# An antibody Fv against the response regulatory domain of LuxQ

The surface this antibody covers is mostly helical, with exposed leucines set among acidic side chains and a rim of histidines, lysines and a tryptophan. It belongs to the response regulatory domain of LuxQ, the autoinducer 2 sensor kinase/phosphatase of Vibrio parahaemolyticus serotype O3:K6.

Target sequence: KVLLVEDNHTNAFILKAFCTKYKMQVDWAKDGLEAMEFLKDHSYDLILMDNQLPHLGGIETTKEIRQNLKLGTPIYACTADTAQETSDAFMEAGANYVLLKPIKENALHEAFVDFK

Starting Fv: VH: EVQLQESGPSLVKPSQTLSLTCSVTGDLIKIGYWSWIRKFPGNKLEYMGYIYVKGKTEYHPSLKSRISITRDTSKNQYYLQLNSVTTEDTATYYCARGNLKYWGQGTSVTVSS VL: DIVLTQSPATLSVTPGDSVSLSCRASQSVYEDLHWYQQKSHESPRLLIKYASQLLSGIPSRFSGSGSGTDFTLSINSVETEDFGMYFCQQSEEFPYTFGGGTKLEIK

Backbone model:
């Protein structure tokens, strides 16, 4: 089961379709606050975390998941920013991997295969 | 089990400040977001606003000039202040967790001379 | 603000009847539409989240459908404990808003 944290409906639709193709159940949170509420009530095998989210951004949401919810669920960050500082910030916040947007099906498939 | 409980006065005079406390058990208010909602006579519900990470808030635009939502994470409580109340603020006030799955019992507040 | 219009305002039925309650949004809220029940002297109770997801502990006679602007709460074979107020609520856009409610009452 996957928690998709993404504020763009088109991106969320595409990513949900990829996950469904691989028999993954997906819940969709539209921002970091909604994501936190899902995580309080449900368990997931993987979190796909967009960088730019309203109210609570992806990096800060990742910190909240690790520090306050104390969850070890794999977090794969999704960012359009190629800067090393952004990737480092996600990893320091507790993400397990960083994917570049636009996310291609094959990149997502490789992430699922490597998922452990 | 998550439980929320409102407390505060049931009668407030016009022009005064309405102050309410929400006490939370079974969850930590520093995590996620936490709401105030009110129900007017006639069954109209209004989402007043919420407080979230680092004490940031979002307020209903019609209330923005006179509402304040604050918190004390050490007591696991958050608060509503509504300034300059009128009889139009007579309502039952609820605190609720952000996704509105858990609500307090509600507290009836009358604004009257 | 997104306006939610619930109809009918009052629905009078006999236990055992099946009913549908309507909620219409002034603009698309996608699937971010939730249904609550409120009985006298009680707080609202979340029945259905995200248009169609029934919460744990809610009887299976309740169901929800719709997306975009048109949503329906259905109750198959109404029971005496189902009478009360029903509200829809959107969480697509702040300020989040509630519908005016439908009162389900005994005929």
């Amino acid at each position: 089961k996957v928690l998709l944290v993404e504020d763009n409906h088109t991106n969320a639709f595409i990513l949900k379709a990829f996950c469904t193709k691989y028999k993954m159940q997906v819940d969709w949170a539209k921002d970091g606050l909604e994501a936190m509420e899902f995580l309080k009530d449900h368990s997931y095998d993987l979190i796909l975390m967009d960088n730019q989210l309203p109210h609570l951004g992806g990096i800060e949401t990742t910190k909240e998941i690790r520090q306050n919810l104390k969850l070890g669920t794999p977090i794969y960050a999704c960012t359009a920013d190629t800067a090393q500082e952004t990737s480092d910030a996600f990893m320091e916040a507790g993400a397990n991997y960083v994917l570049l947007k636009p996310i291609k099906e094959n990149a997502l498939h490789e992430a699922f295969v490597d998922f452990k | 089990e998550v439980q929320l409980q409102e407390s505060g006065p049931s009668l407030v005079k016009p022009s005064q400040t309405l102050s309410l406390t929400c006490s939370v058990t079974g969850d930590l208010i520093k995590i996620g977001y936490w709401s105030w909602i009110r129900k007017f006579p006639g069954n109209k519900l209004e989402y007043m606003g919420y407080i979230y990470v680092k004490g940031k808030t979002e307020y209903h635009p019609s209330l923005k000039s006179r509402i304040s939502i604050t918190r004390d994470t050490s007591k696991n409580q958050y608060y509503l202040q509504l300034n300059s109340v009128t009889t139009e603020d007579t309502a039952t006030y609820y605190c609720a967790r952000g996704n509105l799955k858990y609500w307090g019992q509600g507290t009836s507040v009358t604004v009257s001379s | 603000d997104i306006v939610l219009t619930q109809s009918p305002a009052t629905l009078s039925v006999t236990p055992g009847d099946s009913v549908s309650l309507s909620c219409r949004a002034s603009q698309s809220v996608y699937e971010d539409l939730h249904w609550y029940q409120q009985k006298s002297h009680e707080s609202p109770r979340l029945l259905i989240k995200y248009a169609s997801q029934l919460l744990s502990g809610i009887p299976s006679r309740f169901s929800g459908s719709g997306s975009g602007t048109d949503f329906t709460l259905s109750i198959n074979s109404v029971e005496t404990e189902d009478f009360g107020m029903y509200f829809c609520q959107q969480s697509e856009e702040f300020p989040y808003t509630f519908g005016g409610g439908t009162k389900l009452e005994i005929k």

Numbering runs sequentially along each chain rather than by an antibody scheme. Antibody residues carry a VH or VL prefix, and all others belong to the target. The structures are predictions, and every outcome is a computed assessment of the interface that no experiment has confirmed.

At the start, CDR-H3 faces Glu37 and Asp41, CDR-H1 reaches from Leu33 to Lys40 and Leu69, and CDR-H2 covers Leu33, His55 and Leu56. VL meets His9, Lys30, Glu34, Phe38 and His42. Each variant makes one replacement in the parent, meaning the best design so far.

## The acidic residues and leucine patch under CDR-H3 and CDR-H2

VH Asn99Ser shortens a CDR-H3 residue that lies against Glu37, makes a backbone hydrogen bond to it and also hydrogen-bonds to Asp41. The modelled interface is essentially unchanged, and the parent stays. Serine keeps the Glu37 contacts and trades the bond to Asp41 for another to Glu37, apparently an even exchange.

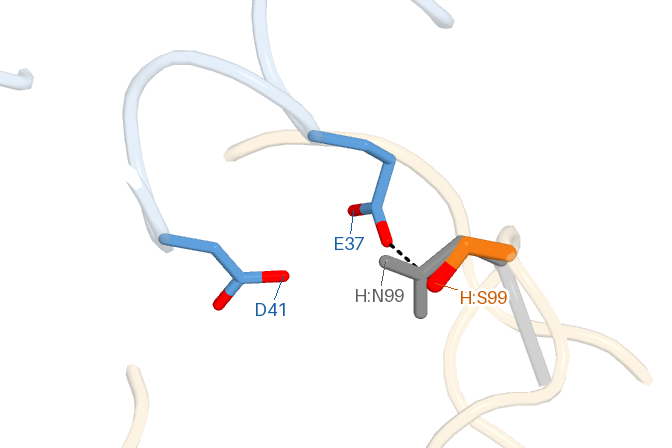
VH Asn99Ser beside target Glu37 and Asp41, with the old side chain in gray, the new one in orange and target residues in blue. Each close-up shows one of several predicted models, with close polar atoms joined by dashes; the text counts only contacts that most of the models share.

In CDR-H2, VH Lys56Arg replaces a lysine that has no consistent contact with the target. This makes no appreciable difference and is not kept. Arginine does form a salt bridge with Glu60, but such a pair may gain little over leaving both charges in water.

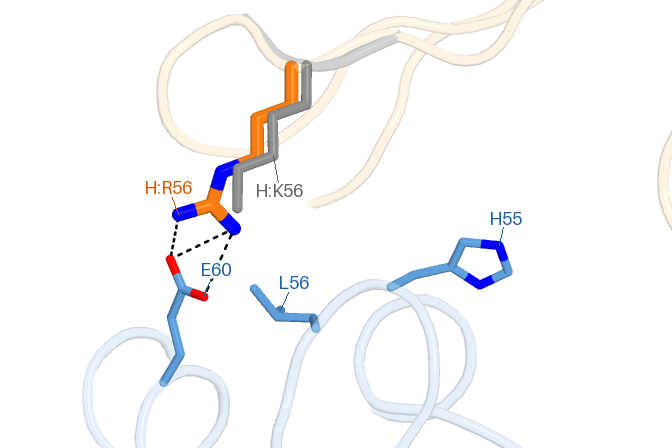
VH Lys56Arg with target His55, Leu56 and Glu60.

VH Tyr50Glu puts an acid in place of a ring that rests on Leu33 and hydrogen-bonds to His55. The modelled interface deteriorates sharply. The antibody can no longer be placed reliably, so there are no new contacts to read, though losing the ring and burying a charge beside a leucine would both plausibly be costly.

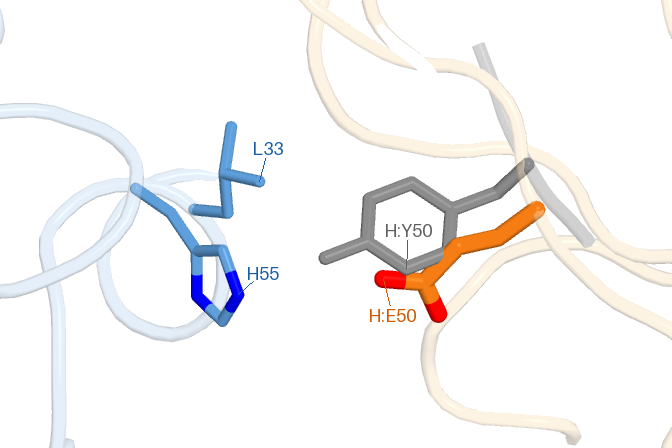
VH Tyr50Glu with target Leu33 and His55.

VH Lys54Arg changes a CDR-H2 lysine that only grazes Glu60. The modelled interface holds level, so lysine remains. Arginine makes a salt bridge to Glu60, while the one between VL Asp32 and Lys30 disappears. The two effects may cancel, or neither may matter much.

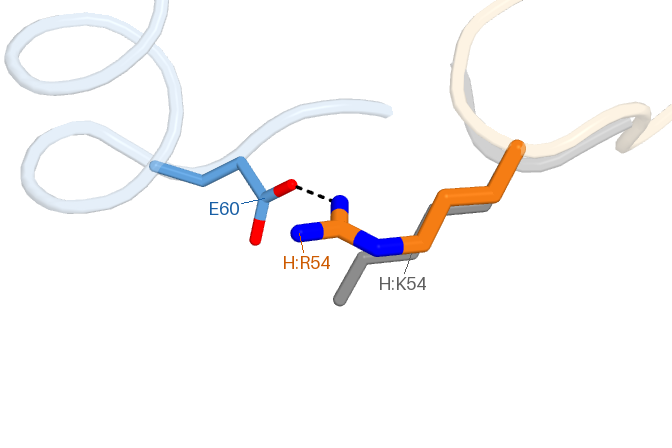
VH Lys54Arg near target Glu60.

At the same position, VH Lys54Tyr exchanges the lysine at the edge of Glu60 for a neutral aromatic. Again the result matches the parent, which is retained. Tyrosine hydrogen-bonds to Glu60, and the variants so far suggest that an extra polar contact with this glutamate is worth little.

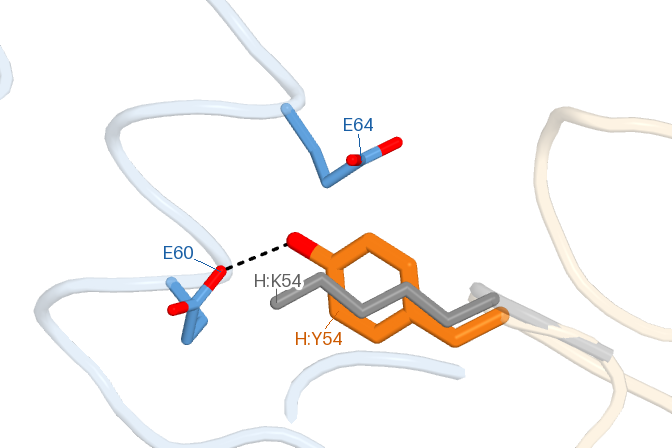
VH Lys54Tyr with target Glu60 and Glu64.

VH Asn99Arg introduces a long, positive side chain where asparagine contacts Glu37 and Asp41. A large deterioration follows, and the prediction yields no trustworthy arrangement of the complex. Although the charge complements these acids, the position probably has room for asparagine or serine but not for arginine.

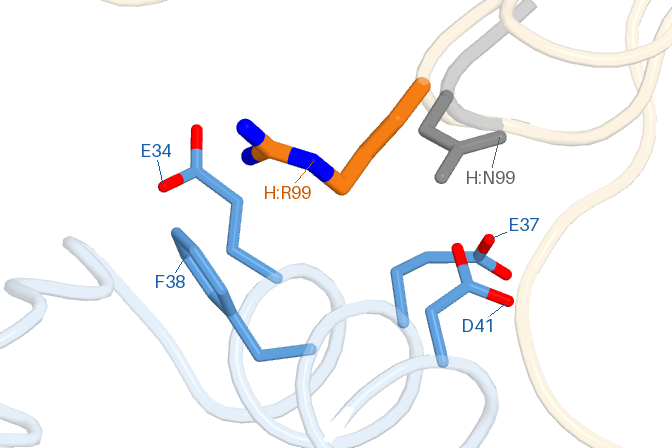
VH Asn99Arg among target Glu34, Glu37, Phe38 and Asp41.

Next door, VH Gly98Tyr adds a ring to a residue in only marginal contact with Glu37. The modelled interface deteriorates severely, leaving the antibody's placement uncertain. Tyrosine may collide with the target helix, or this short loop may need a backbone conformation that favors glycine.

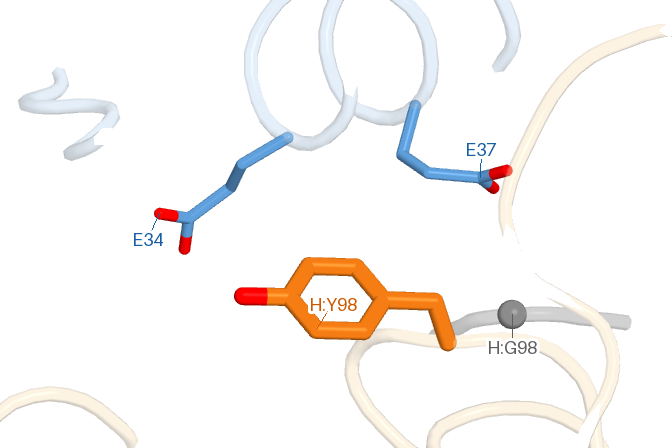
VH Gly98Tyr with target Glu34 and Glu37.

VH Tyr50Phe removes just the hydroxyl from the tyrosine that sits on Leu33 and hydrogen-bonds to His55. The modelled interface improves, and this variant becomes the parent. Phenylalanine packs against both Leu33 and His55. The ring therefore seems to be the useful part, and the hydroxyl's bond may not have repaid the cost of taking it out of water.

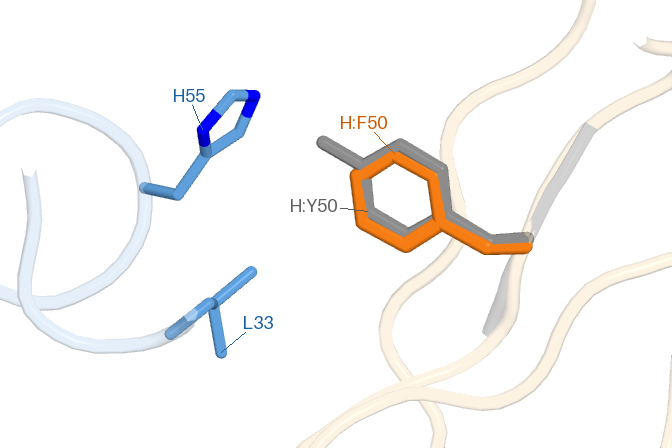
VH Tyr50Phe with target Leu33 and His55.

## His9 and the Glu37 helix under CDR-L1 and CDR-H1

VL Tyr30Asp swaps a CDR-L1 ring that leans on His9 for a short acid. The modelled interface deteriorates. Aspartate still touches His9 and adds a hydrogen bond to it, but this apparently cannot substitute for a broad aromatic face against the histidine.

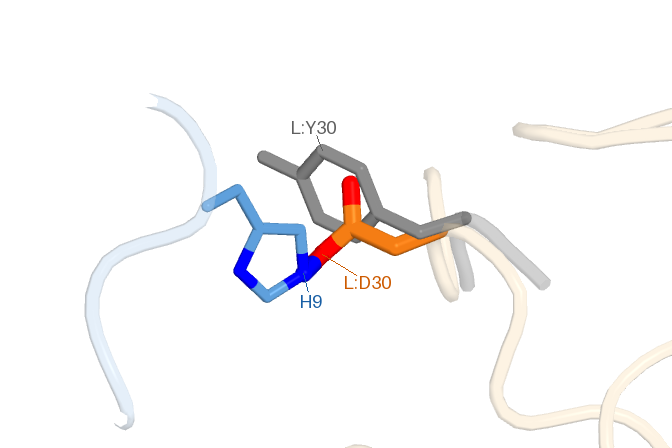
VL Tyr30Asp beside target His9.

In CDR-H1, VH Tyr33Asn replaces a tyrosine lying across Leu33 and Glu37. Here the modelled interface deteriorates greatly. Asparagine offers only a backbone hydrogen bond to Glu37, and VH Phe50 loses its contact with His55. The tyrosine probably both covers the helix and helps seat the neighboring aromatic residues.

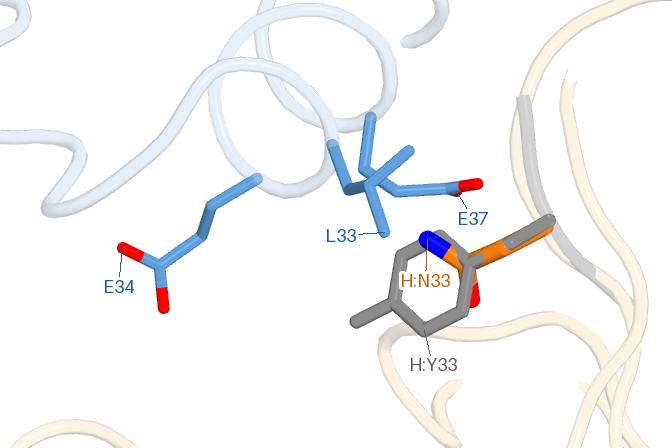
VH Tyr33Asn with target Leu33, Glu34 and Glu37.

VH Gly32Thr places a branched side chain where glycine skims Met36, Glu37 and Lys40. The result is a poorer modelled interface. Threonine packs against Met36 and Glu37 and hydrogen-bonds to the latter, but VH Asp27 and VH Ile31 stop packing against Lys40, and VH Ile31 loses its backbone hydrogen bond there. The added bulk seems to shift the loop off that lysine.

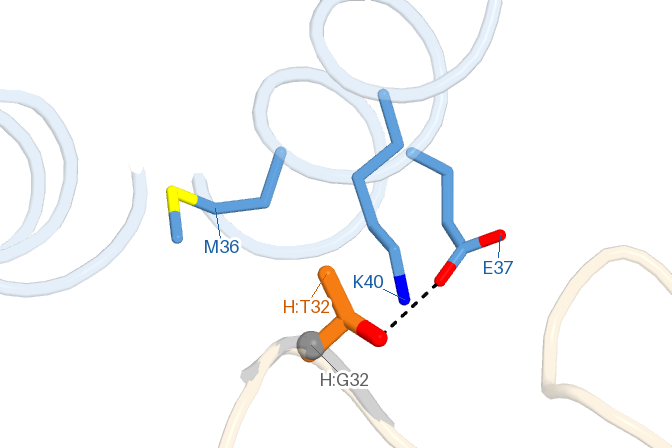
VH Gly32Thr with target Met36, Glu37 and Lys40.

VH Gly32Ser puts a smaller side chain on the same glycine, close to the same three residues. The modelled interface deteriorates here too. Serine hydrogen-bonds to Glu37 and Lys40, yet Lys40 again loses the packing of VH Asp27 and the backbone bond from VH Ile31. Glycine likely permits a close approach that even a small side chain disturbs.

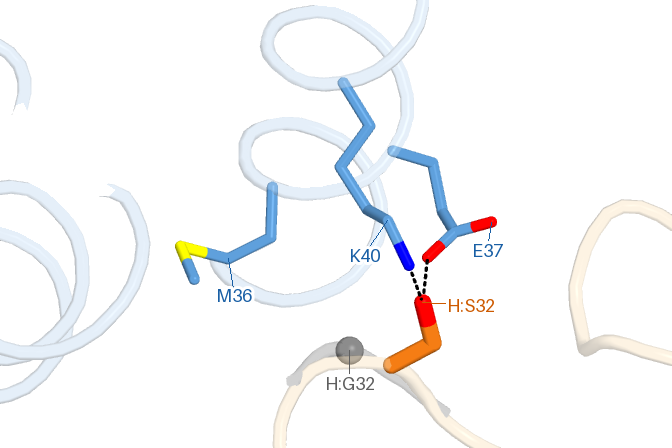
VH Gly32Ser with target Met36, Glu37 and Lys40.

VL Tyr30Arg substitutes a long, basic residue for the ring on His9. Relative to the parent, the modelled interface deteriorates. Arginine hydrogen-bonds to His9 and lies against it and Trp28. Elsewhere, VH Asn99 gains a bond to Glu37 and VH Asp27 loses its packing on Lys40. These contacts do not readily explain the result, though a flexible chain may cost more to immobilize than a ring.

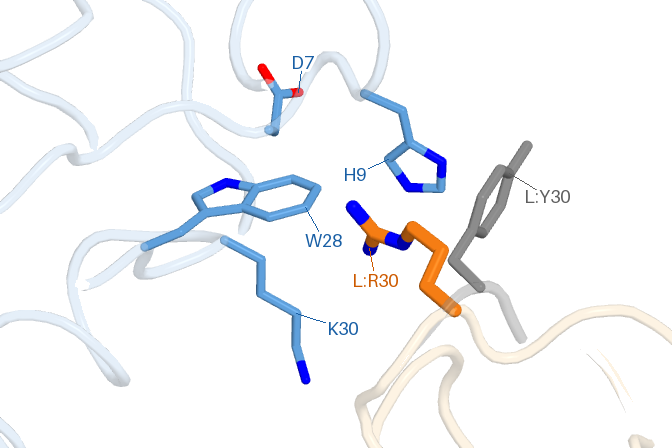
VL Tyr30Arg with target Asp7, His9, Trp28 and Lys30.

VL Tyr30Ala cuts the same partner of His9 back to a methyl group. The modelled interface deteriorates, and tyrosine stays. Alanine hardly reaches His9, and a salt bridge that VH Lys56 makes to Glu60 in the current parent is also lost. With acidic, basic and small residues all falling short, the aromatic ring is the likeliest requirement.

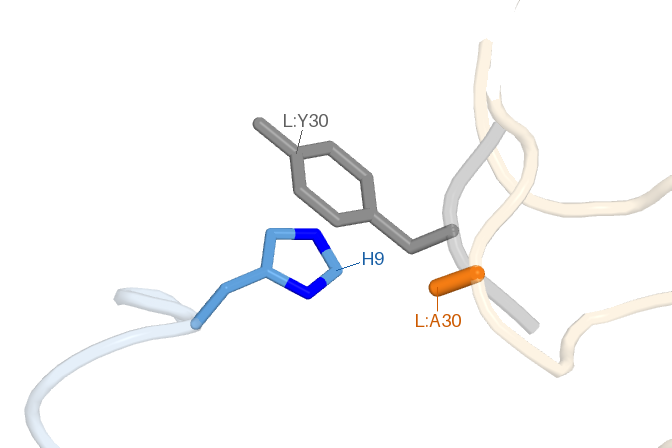
VL Tyr30Ala beside target His9.

## Asp41 and the surface around Leu33 and Leu56

VH Asn99Ser is now made in the parent carrying VH Phe50, where asparagine still contacts Glu37 and hydrogen-bonds to Asp41. This time the modelled interface improves, and the replacement is carried forward. Serine makes the same Glu37 contacts as before, but VH Lys101 also gains a salt bridge to Asp41. That new partner for the acid may explain why a previously neutral replacement helps, although the contacts do not show how VH Phe50 would bring it about.

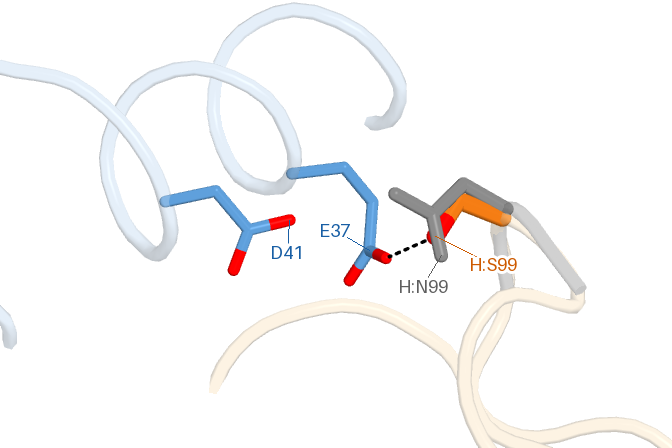
VH Asn99Ser with target Glu37 and Asp41.

VH Val53Pro alters a CDR-H2 residue nestled against Leu56 and Glu64. The deterioration in the modelled interface is large. Proline keeps Glu64 but loses Leu56, and the effects reach the other chain, where VL Lys49 loses its bond to His42 and VL Tyr50 its packing on Glu34. Proline's constrained backbone may reshape the loop and tilt the whole Fv.

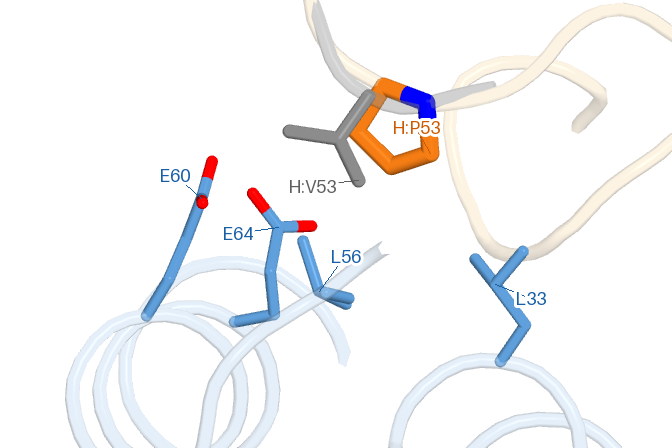
VH Val53Pro with target Leu33, Leu56, Glu60 and Glu64.

VH Phe50Val exchanges the ring on Leu33 and His55 for a smaller hydrophobic group. The modelled interface deteriorates steeply. Valine makes no lasting target contact, VH Val53 moves from Leu56 and Glu64 to Leu33, and VH Ile31 leaves Leu69. New hydrogen bonds from VH Gly98 to Glu37 and VL Asp32 to His9 do not compensate. Being nonpolar seems insufficient here without the reach of a ring.

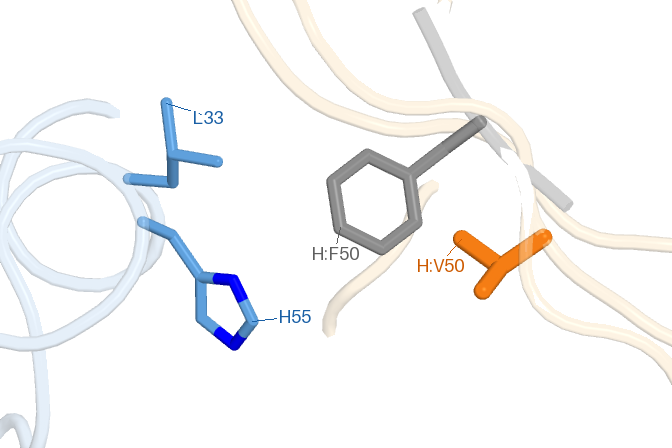
VH Phe50Val with target Leu33 and His55.

## Trp28, Lys30 and Glu34 under CDR-L1

VL Asp32Arg reverses the charge of a residue that lies against Lys30 and close to the similarly charged Glu34. The modelled interface improves, making this variant the parent. Arginine forms a salt bridge with Glu34, hydrogen-bonds to the Trp28 backbone and packs along Trp28 and Lys30. VL Glu31 also settles against Trp28, and a backbone hydrogen bond to Lys30 passes from VL Ser91 to VL Glu92. The gain probably comes from turning repulsion at Glu34 into attraction while reaching the target strand.

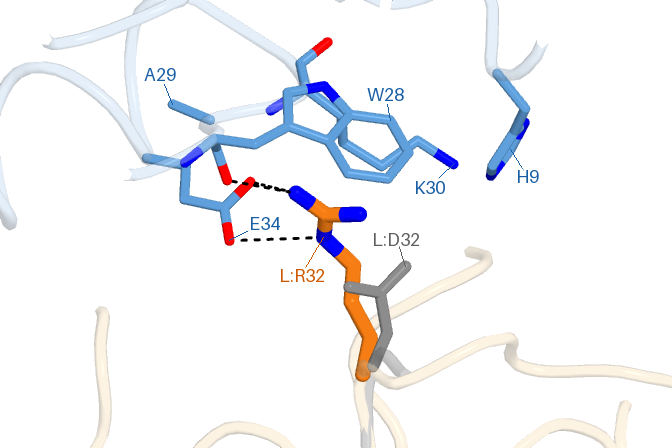
VL Asp32Arg with target His9, Trp28, Ala29, Lys30 and Glu34.

## The interface as a whole

The best design combines VH Tyr50Phe, VH Asn99Ser and VL Asp32Arg. Its modelled interface is greatly improved over the start and is predicted with confidence.

Final Fv: VH: EVQLQESGPSLVKPSQTLSLTCSVTGDLIKIGYWSWIRKFPGNKLEYMGFIYVKGKTEYHPSLKSRISITRDTSKNQYYLQLNSVTTEDTATYYCARGSLKYWGQGTSVTVSS VL: DIVLTQSPATLSVTPGDSVSLSCRASQSVYERLHWYQQKSHESPRLLIKYASQLLSGIPSRFSGSGSGTDFTLSINSVETEDFGMYFCQQSEEFPYTFGGGTKLEIK

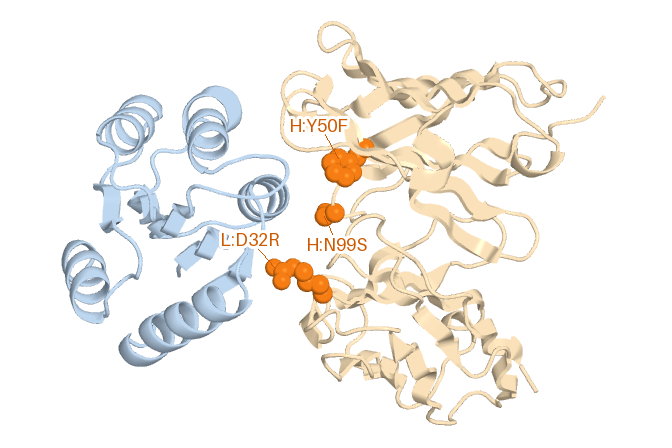
The final complex, with the target in pale blue, the antibody in pale orange and the side chains that differ from the start as orange spheres.

The predictions favor aromatic cover over Leu33 and its neighbors: phenylalanine at VH 50 and tyrosine at VH 33, with VH Val53 reaching Leu56. VH Tyr52 shares this patch but is untested. On the rim, His9 is best served by tyrosine at VL 30, even when alternatives add hydrogen bonds.

Along the helix bearing Glu37, Lys40 and Asp41, they favor small residues where the loops come close: glycine at VH 32 and VH 98, and serine at VH 99, whose benefit appears alongside VH Phe50. Complementary charges surround these positions in the final model, with VH Arg97 pairing with Glu37 and Asp41, VH Lys101 with Asp41, and VH Asp27 with Lys40. At VL 32, the preference is for a long, positive side chain that can meet both Glu34 and Trp28.

The predictions argue against removing the tested aromatic rings, putting proline at VH 53, or adding bulk at VH 32, VH 98 or VH 99, even when the charge looks suitable. Near Glu60 they are indifferent to the replacements tried, and the original VH Lys54 and VH Lys56 both form salt bridges with it in the final model.